# Substitutions in a nanobody against a Dietzia MaoC-like protein

The target is a MaoC-like domain-containing protein from Dietzia: MSSTQCSEFAERTIELSRQDLLDYARAAGDHNPIHLDDEAARALGLDGVIAHGMLTWARVLAEVADWAGGSHKIVRSEVRFANPVPVPMDGVATIVLSARVKDPDPETGYTTVMLTAKNDGAKIYGKAAVTVKP

The starting binder is a 121-residue nanobody (VHH): EVQLVESGGGLVQAGGFLRLSCELRGSLDGVYITAWFRQAPGKEREFVAGMYSRTTYAEFVKGRFTISRDNAKSTVYLQMSSLKPEDTAIYFCARISLFDASSYEDLIKYWGRGTQVTVSS

This is the structural model for those sequences.
């Protein structure tokens, strides 16, 4: 008889630099100045450039993949962006990632991980979930 | 269809106060940031105040203006005090989508039609 397995998701820290934003802009083709030009960001009332939402999510997915045993384990992901992540000119923005791991679905064996990501104490997502196979 | 309707503008003496309102008609799907902009004659529109993760203000209005929200009425307010002739402008409310825009120009998804504020000396 197999036992129900409850895996812990240890808290993780993700760091993003201005160079990471430049690299992502080139790779993804998203050169919106809000991510590259402090004055453009400040014109909208931000303190400076912010990270691309999809870059933050890609880094979160990498952490979930590492926890799950590989990116091939991810069968579904879902995110709703909520708050911007400012990235300082010097240094890094820090995202603290934690999760609640739900019990496996008895029919599929799939596990859903409910994610919380915070930058400077503010949640950066409204809803964030990743479903993985065993 | 989404529509932003500003009200509360008018003529006021220097040192006076006004409260602008911005009513959302319709419903928004997704996450939007509420902000106020203004445009004086012959000038570019400029940011005044916004409701990001916290309230944010342009330096030229800090301490004089307050942005607030009444979710039950789907209305955002800009309380303006200690008004100066330099505050004379058309004030626009806006909804900003930081995460769904393909270009910088598309970040502001919705604009209101504006309300005139005139501050006489």
């Amino acid at each position: 008889m197999s036992s129900t397995q409850c895996s812990e998701f240890a808290e993780r820290t993700i760091e993003l630099s201005r160079q990471d934003l430049l690299d992502y802009a080139r790779a993804a083709g998203d050169h919106n100045p809000i991510h590259l030009d402090d004055e453009a960001a400040r014109a909208l009332g931000l303190d400076g450039v912010i990270a691309h939402g999809m870059l933050t999510w890609a880094r979160v997915l990498a952490e979930v993949a590492d926890w799950a045993g590989g990116s091939h384990k991810i069968v579904r992901s879902e995110v709703r962006f909520a708050n911007p992540v400012p990235v300082p000119m010097d240094g890094v923005a820090t995202i603290v990632l934690s999760a609640r791991v739900k019990d496996p679905d008895p029919e599929t064996g799939y596990t859903t991980v409910m994610l919380t990501a915070k930058n400077d104490g503010a949640k950066i997502y409204g809803k964030a979930a990743v479903t993985v196979k065993p | 269809e989404v529509q932003l309707v500003e009200s509360g503008g008018g003529l006021v003496q220097a040192g006076g106060f006004l409260r602008l309102s911005c009513e959302l008609r319709g419903s928004l799907d997704g996450v939007y940031i509420t902000a106020w902009f203004r445009q004086a004659p012959g000038k570019e529109r400029e940011f005044v105040a916004g409701m990001y993760s916290r309230t944010t203000y342009a330096e030229f209005v800090k301490g004089r203006f307050t942005i607030s929200r009444d979710n039950a009425k789907s209305t955002v307010y800009l309380q303006m005090s200690s008004l100066k002739p330099e505050d004379t402008a058309i004030y626009f409310c806006a909804r900003i989508s930081l995460f769904d825009a393909s270009s910088y120009e598309d970040l502001i998804k919705y604009w209101g039609r504006g309300t005139q504020v005139t501050v006489s000396s």

Numbering runs sequentially along each chain and follows no antibody scheme. All structures and outcomes here come from computation, not from measurement.

## The site

The target offers nonpolar side chains at P33, I34, L44, L46, I50 and P84. Its loops around N32, G45 and A82 supply hydrogen-bond partners, while D30, R42, D47 and R80 add charge.

Initially, the binder's CDR3 makes most of the contacts. L98 rests against target L46, I50 and P84, and F99 against target G53 and F81 to N83. Binder Y104, L107 and I108 gather around target L44, joined by Y52 of CDR2 and framework F47.

## Candidate 1: I33V and Y104F

Together, I33V and Y104F are predicted to be unfavorable for binding.

Binder F104 keeps the packing against target P33, A40 and L44, but lacks the hydroxyl that hydrogen-bonds to the A40 backbone. Position 33, in CDR1, has no steady contact either way. The lost bond is a plausible cause, though the pair does not isolate it.

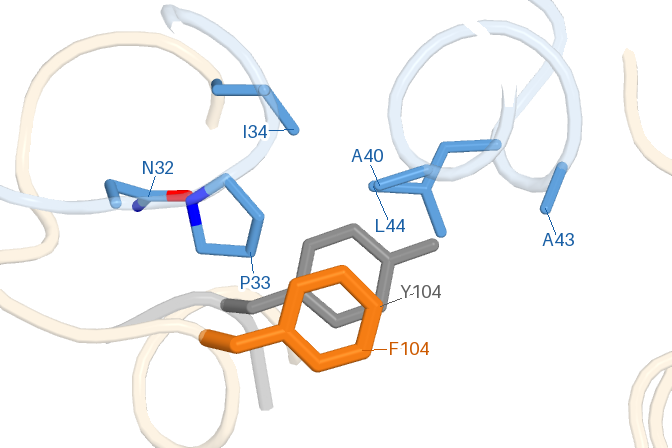
Y104F beside target P33, A40 and L44, with the old side chain gray, the new one orange and target residues blue. Only one of the repeated predictions is pictured each time, with dashes for its possible hydrogen bonds; the discussion ignores those that don't recur across predictions.

## Candidate 2: S53R, S103P and L107A

The S53R/S103P/L107A variant is expected to bind far more weakly than the starting design.

Proline has no amide hydrogen, which may explain why binder position 103 loses its backbone hydrogen bond to target N32. The short A107 gives up packing on target I34 and L44, and R53 in CDR2 finds no steady partner. Binder Y52 and Y104 also lose their bonds to the target backbone.

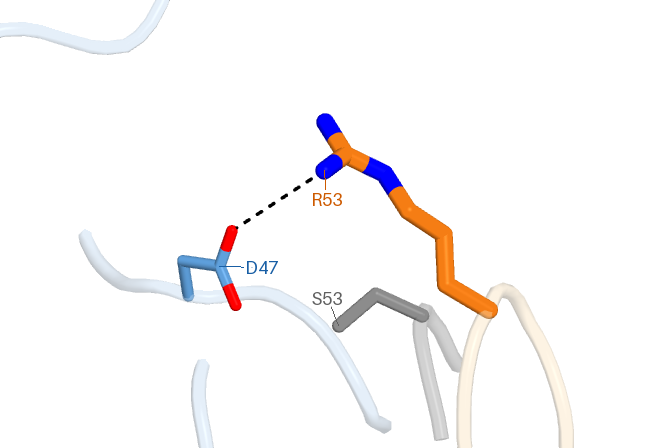
S53R near target D47, with the old binder laid onto the new pose.

## Candidate 3: T56V and L107M

Relative to the starting design, T56V and L107M make the predicted interaction neither stronger nor weaker.

In CDR2, V56 packs against target A43 to G45, where threonine only grazed G45. Binder M107 keeps leucine's partners and adds target N32. Binder S53 gains hydrogen bonds to target G45, but F47 loses its packing and Y52 its hydrogen bond, so gains and losses may cancel. The starting design stays.

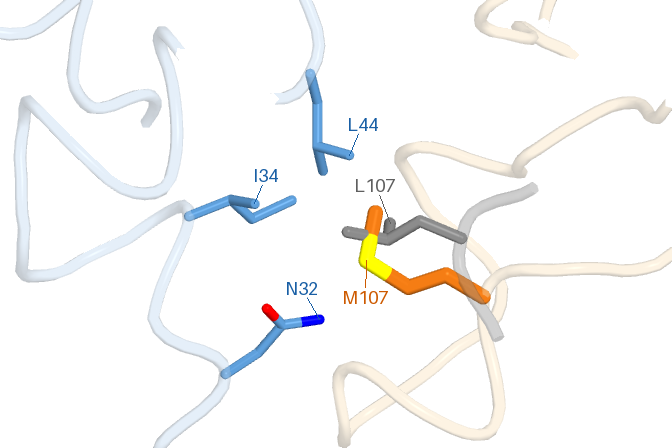
L107M beside target N32, I34 and L44.

## Candidate 4: V31G and L107M

The V31G/L107M variant is expected to bind more tightly than the starting design, and becomes the best design so far.

In CDR1, G31 trades valine's packing on target R80 and A82 for a light touch on F81 and A82. The flexible, nonpolar M107 still covers target I34 and L44. Binder I33 now reaches target L46 and binder T56 bonds to the target G45 backbone, although Y52 and L98 lose some contacts. Since L107M also appears in the neutral candidate 3, glycine may be what helps, perhaps by letting the loops settle differently.

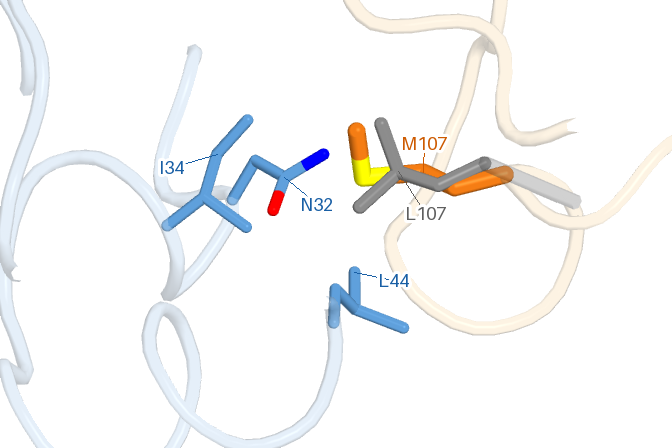
L107M with target N32, I34 and L44 around it.

## Candidate 5: S103L and Y104F

Swap in S103L and Y104F, and the nanobody is predicted to end up a weaker binder.

Binder S103 brushed target N32, whereas leucine has no steady contact. Y104 packed against target P33, I34, A40 and L44 and bonded to the A40 backbone; phenylalanine retains only L44. The pose also shifts, so the cost may extend beyond these positions.

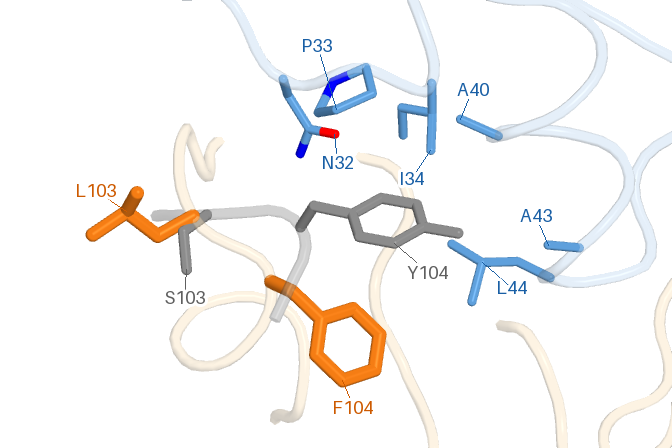
Y104F and S103L near target N32, P33, I34, A40 and L44.

## Candidate 6: I33V, T56V and A101G

I33V, T56V and A101G together are computed to be favorable for binding, and all three are carried forward.

Binder position 33 moves from target L46 to L44. V56 exchanges threonine's hydrogen bond to target G45 for nonpolar contact with A43, and G101 in CDR3 grazes target N32. The pose shifts: binder F47 loses its packing, but binder D29 forms a salt bridge with target R80, and binder G30 bonds backbone to backbone with target A82. This new CDR1 attachment may explain the gain.

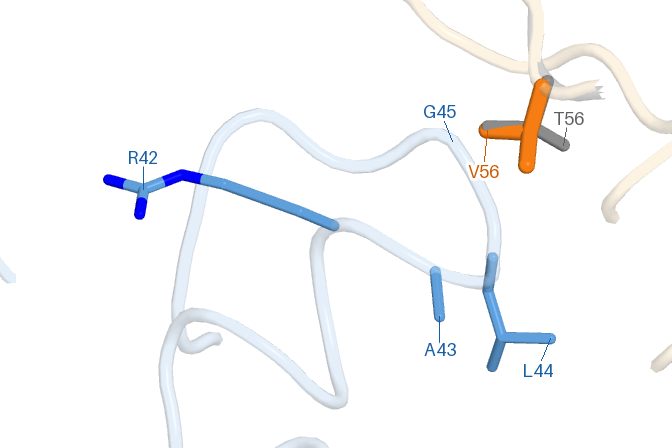
T56V near target A43, L44 and G45, with the old binder laid onto the new pose.

## Candidate 7: G30M, F99L and G101S

The G30M/F99L/G101S variant is predicted to show far weaker binding than the best design so far.

No reliable pose emerges, so only the old contacts offer clues. Binder F99 spanned target G53 and F81 to P84, a surface leucine may cover poorly. Replacing G30 could also disturb the backbone shape that bonds to target A82.

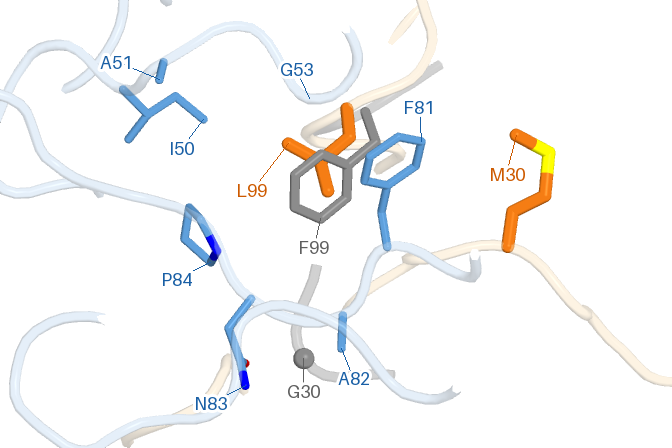
F99L and G30M with target G53 and F81 to P84.

## Candidate 8: S102T and D106S

Relative to the best design so far, S102T and D106S leave the modelled interaction about as strong, and the pair is not kept.

Neither CDR3 position had a steady contact before. T102 now just reaches target D30 and N32, while S106 remains without a partner.

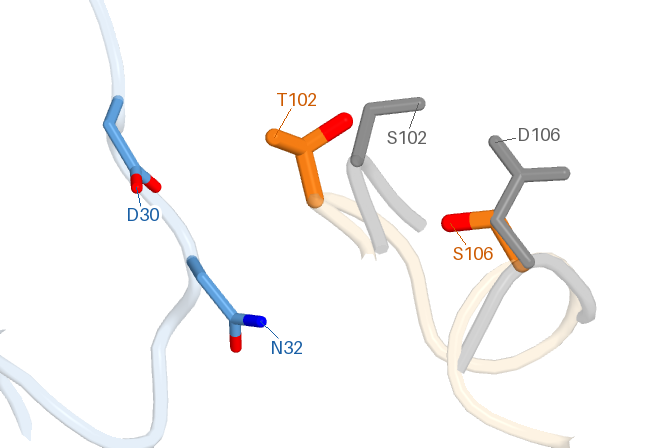
S102T and D106S with target D30 and N32.

## Candidate 9: S102T and I108K

The S102T/I108K variant is predicted to bind more tightly than the best design so far, and it takes that place.

This time binder T102 packs against target D30 and bonds backbone to backbone with H31 and N32. Binder S103 also bonds to target N32, and Y104 gains target P33 and I34. Position 108 has no steady contact before or after. Because S102T brings no gain in candidate 8, lysine may help indirectly, but its contacts do not show how.

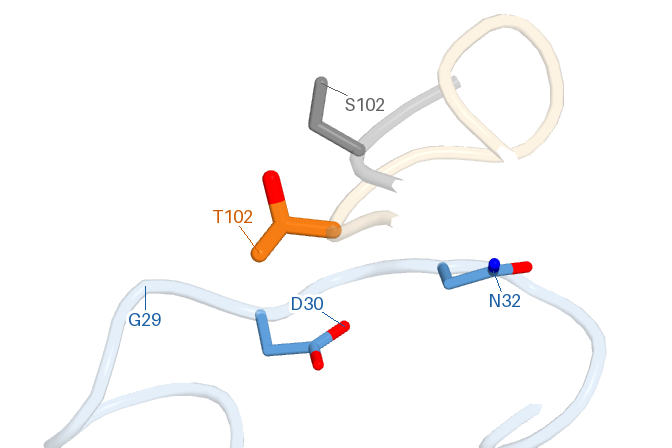
S102T beside target G29, D30 and N32.

## Candidate 10: F99N and Y104F

Swap in F99N and Y104F, and predicted binding ends up far weaker.

The small, polar N99 bonds to the target A82 backbone but packs only against F81, losing most of the ring's coverage. Binder F104 keeps only target L44, and binder G30 loses its bond to target A82. One new hydrogen bond apparently cannot repay these losses.

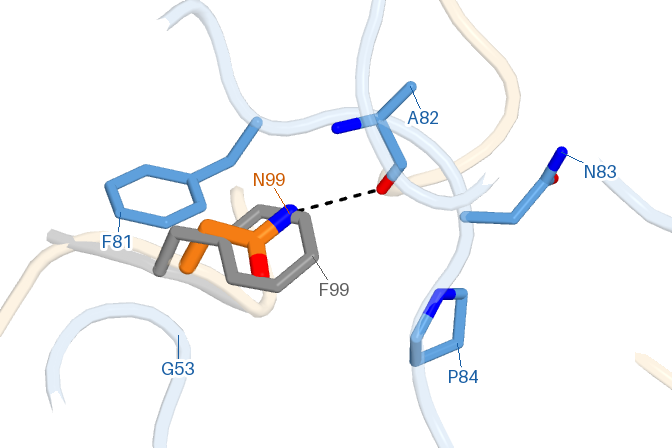
F99N beside target G53 and F81 to P84.

## Candidate 11: Y52E, R54A and L98G

Y52E, R54A and L98G are predicted to be strongly unfavorable as a set.

The variant cannot be placed with confidence. Binder Y52 and L98 both covered target L46 and P84, and R54 in CDR2 formed a salt bridge with target D47. Alanine and glycine cannot supply those side-chain contacts, and glutamate probably suits the nonpolar patch poorly.

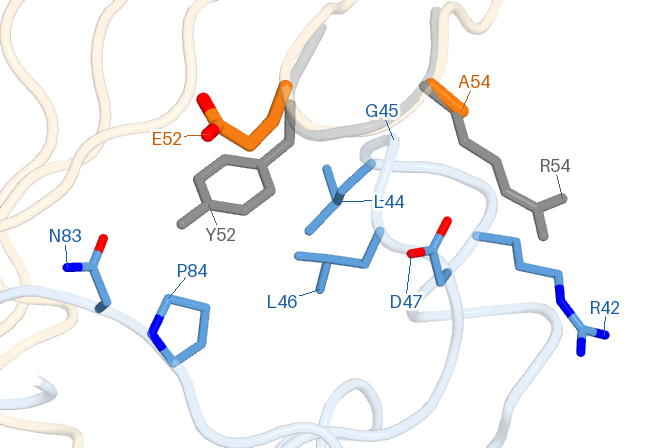
Y52E and R54A near target L46, D47 and P84, with the variant laid onto the earlier design's pose.

## Candidate 12: T102K and Y104S

The T102K/Y104S variant is expected to bind on par with the best design so far, which stays unchanged.

Binder K102 preserves threonine's contacts with target D30 to N32 and adds a hydrogen bond to the A28 backbone. S104 gives up tyrosine's packing and only skims target N32 and P33. Either lysine compensates, or the ring matters little in this pose.

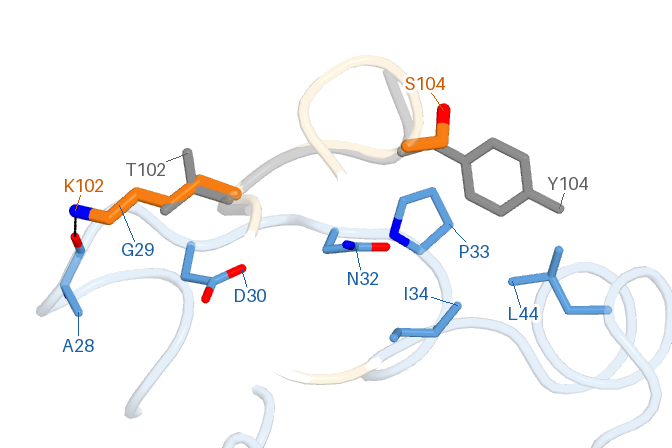
T102K and Y104S near target A28, D30, N32, P33 and I34.

## Candidate 13: G30A and Y52R

Relative to the best design so far, G30A and Y52R make the computed interaction much weaker.

Binder A30 loses the backbone bond to target A82, perhaps because that geometry favors glycine. R52 hydrogen-bonds to target N83 but abandons tyrosine's packing on G45, L46 and P84. Either loss could dominate.

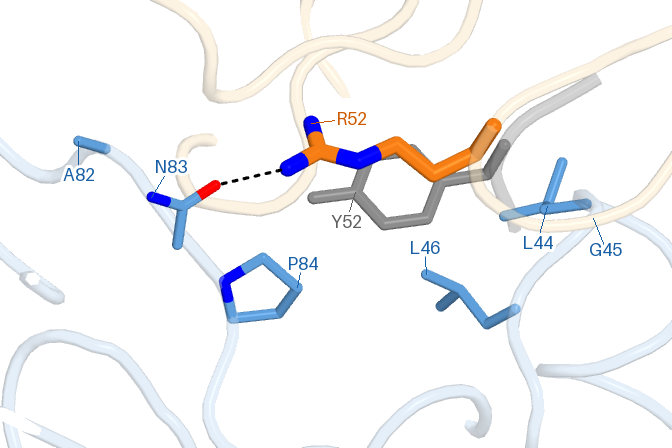
Y52R among target G45, L46, N83 and P84.

## Candidate 14: V56E, F99Y and M107S

The V56E/F99Y/M107S variant is expected to bind far less tightly than the best design so far.

The charged E56 only grazes target A43 and G45, where valine packed. Y99 loses target A82 and N83, and S107 loses methionine's contacts with target N32, I34 and L44. All three add polarity at packing positions, a likely source of the decline. The salt bridge from binder R54 to target D47 also disappears.

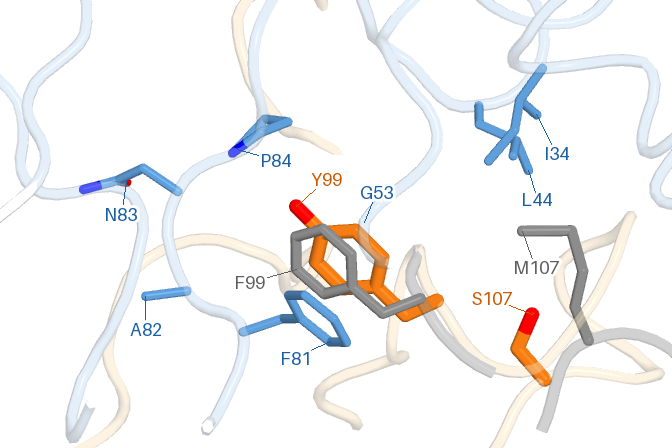
F99Y and M107S with target I34, L44, G53 and F81 to P84.

## Candidate 15: G31K, R54Q and G101V

Swap in G31K, R54Q and G101V, and the result is a far weaker predicted binder.

There is no dependable pose to inspect. Binder G31 and G101 bonded through their backbones to target A82 and N32, respectively, and bulky side chains may prevent such close approach. Neutral glutamine also cannot keep the salt bridge to target D47.

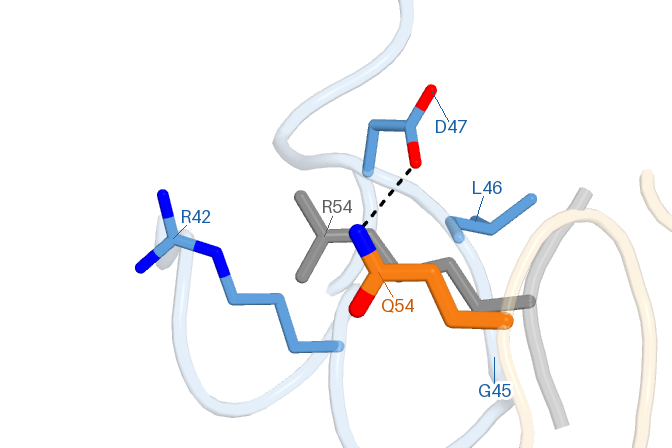
R54Q with target R42, G45, L46 and D47.

## Candidate 16: S53Q and Y104V

S53Q with Y104V is modelled as neutral for binding, and is not adopted.

Binder Q53 keeps the backbone-to-backbone bond with target G45, and replaces serine's other bonds with packing on target D47 and a bond to its backbone. V104 retains only target P33, and binder T102 and M107 lose some contacts. The contacts do not fully explain why this costs so little.

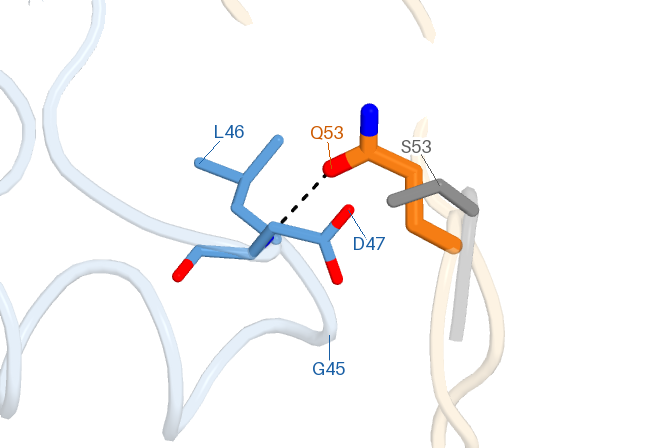
S53Q beside target G45, L46 and D47.

## The final design

Candidate 9 is the best overall, with far better predicted binding than the start. It carries V31G, I33V, T56V, A101G, S102T, L107M and I108K, and its interface is modelled with confidence.

Its sequence is: EVQLVESGGGLVQAGGFLRLSCELRGSLDGGYVTAWFRQAPGKEREFVAGMYSRTVYAEFVKGRFTISRDNAKSTVYLQMSSLKPEDTAIYFCARISLFDGTSYEDMKKYWGRGTQVTVSS

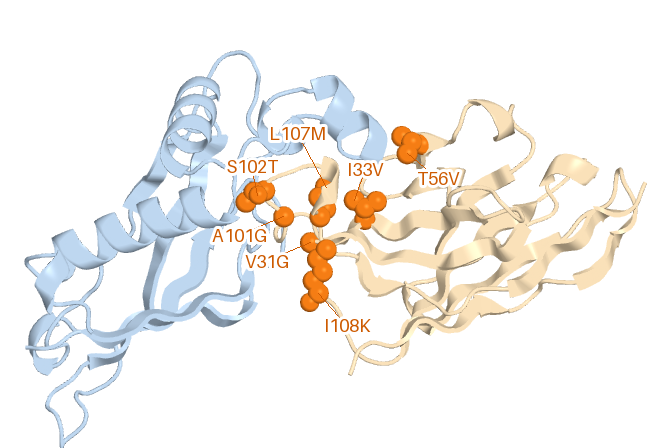
The whole final complex, with the target pale blue, the binder pale orange and side chains that differ from the start as orange spheres.

## What this target wants from a binder

Because substitutions come in groups, single-position preferences are inferences. The predictions favor a nonpolar center: binder F99 against target G53 and F81 to P84, binder Y52 and L98 over target L46 and P84, and methionine or leucine at binder 107 against target I34 and L44. Binder V33 and V56 add compact packing along target A43 to G45.

Around that center, they favor backbone hydrogen bonds: glycines at binder 30 and 31 to target A82, binder 53 and 54 to target G45, and binder G101 to S103 to target N32. Binder D29 and R54 supply charges complementary to target R80 and D47.

Binder positions 53, 102 and 104 accept some variation in the final pose, although every candidate containing Y104F fares worse. The predictions argue against enlarging the interface glycines, replacing F99, removing the charge at R54, placing a charge at binder position 52, and putting very small residues at binder positions 98 and 107.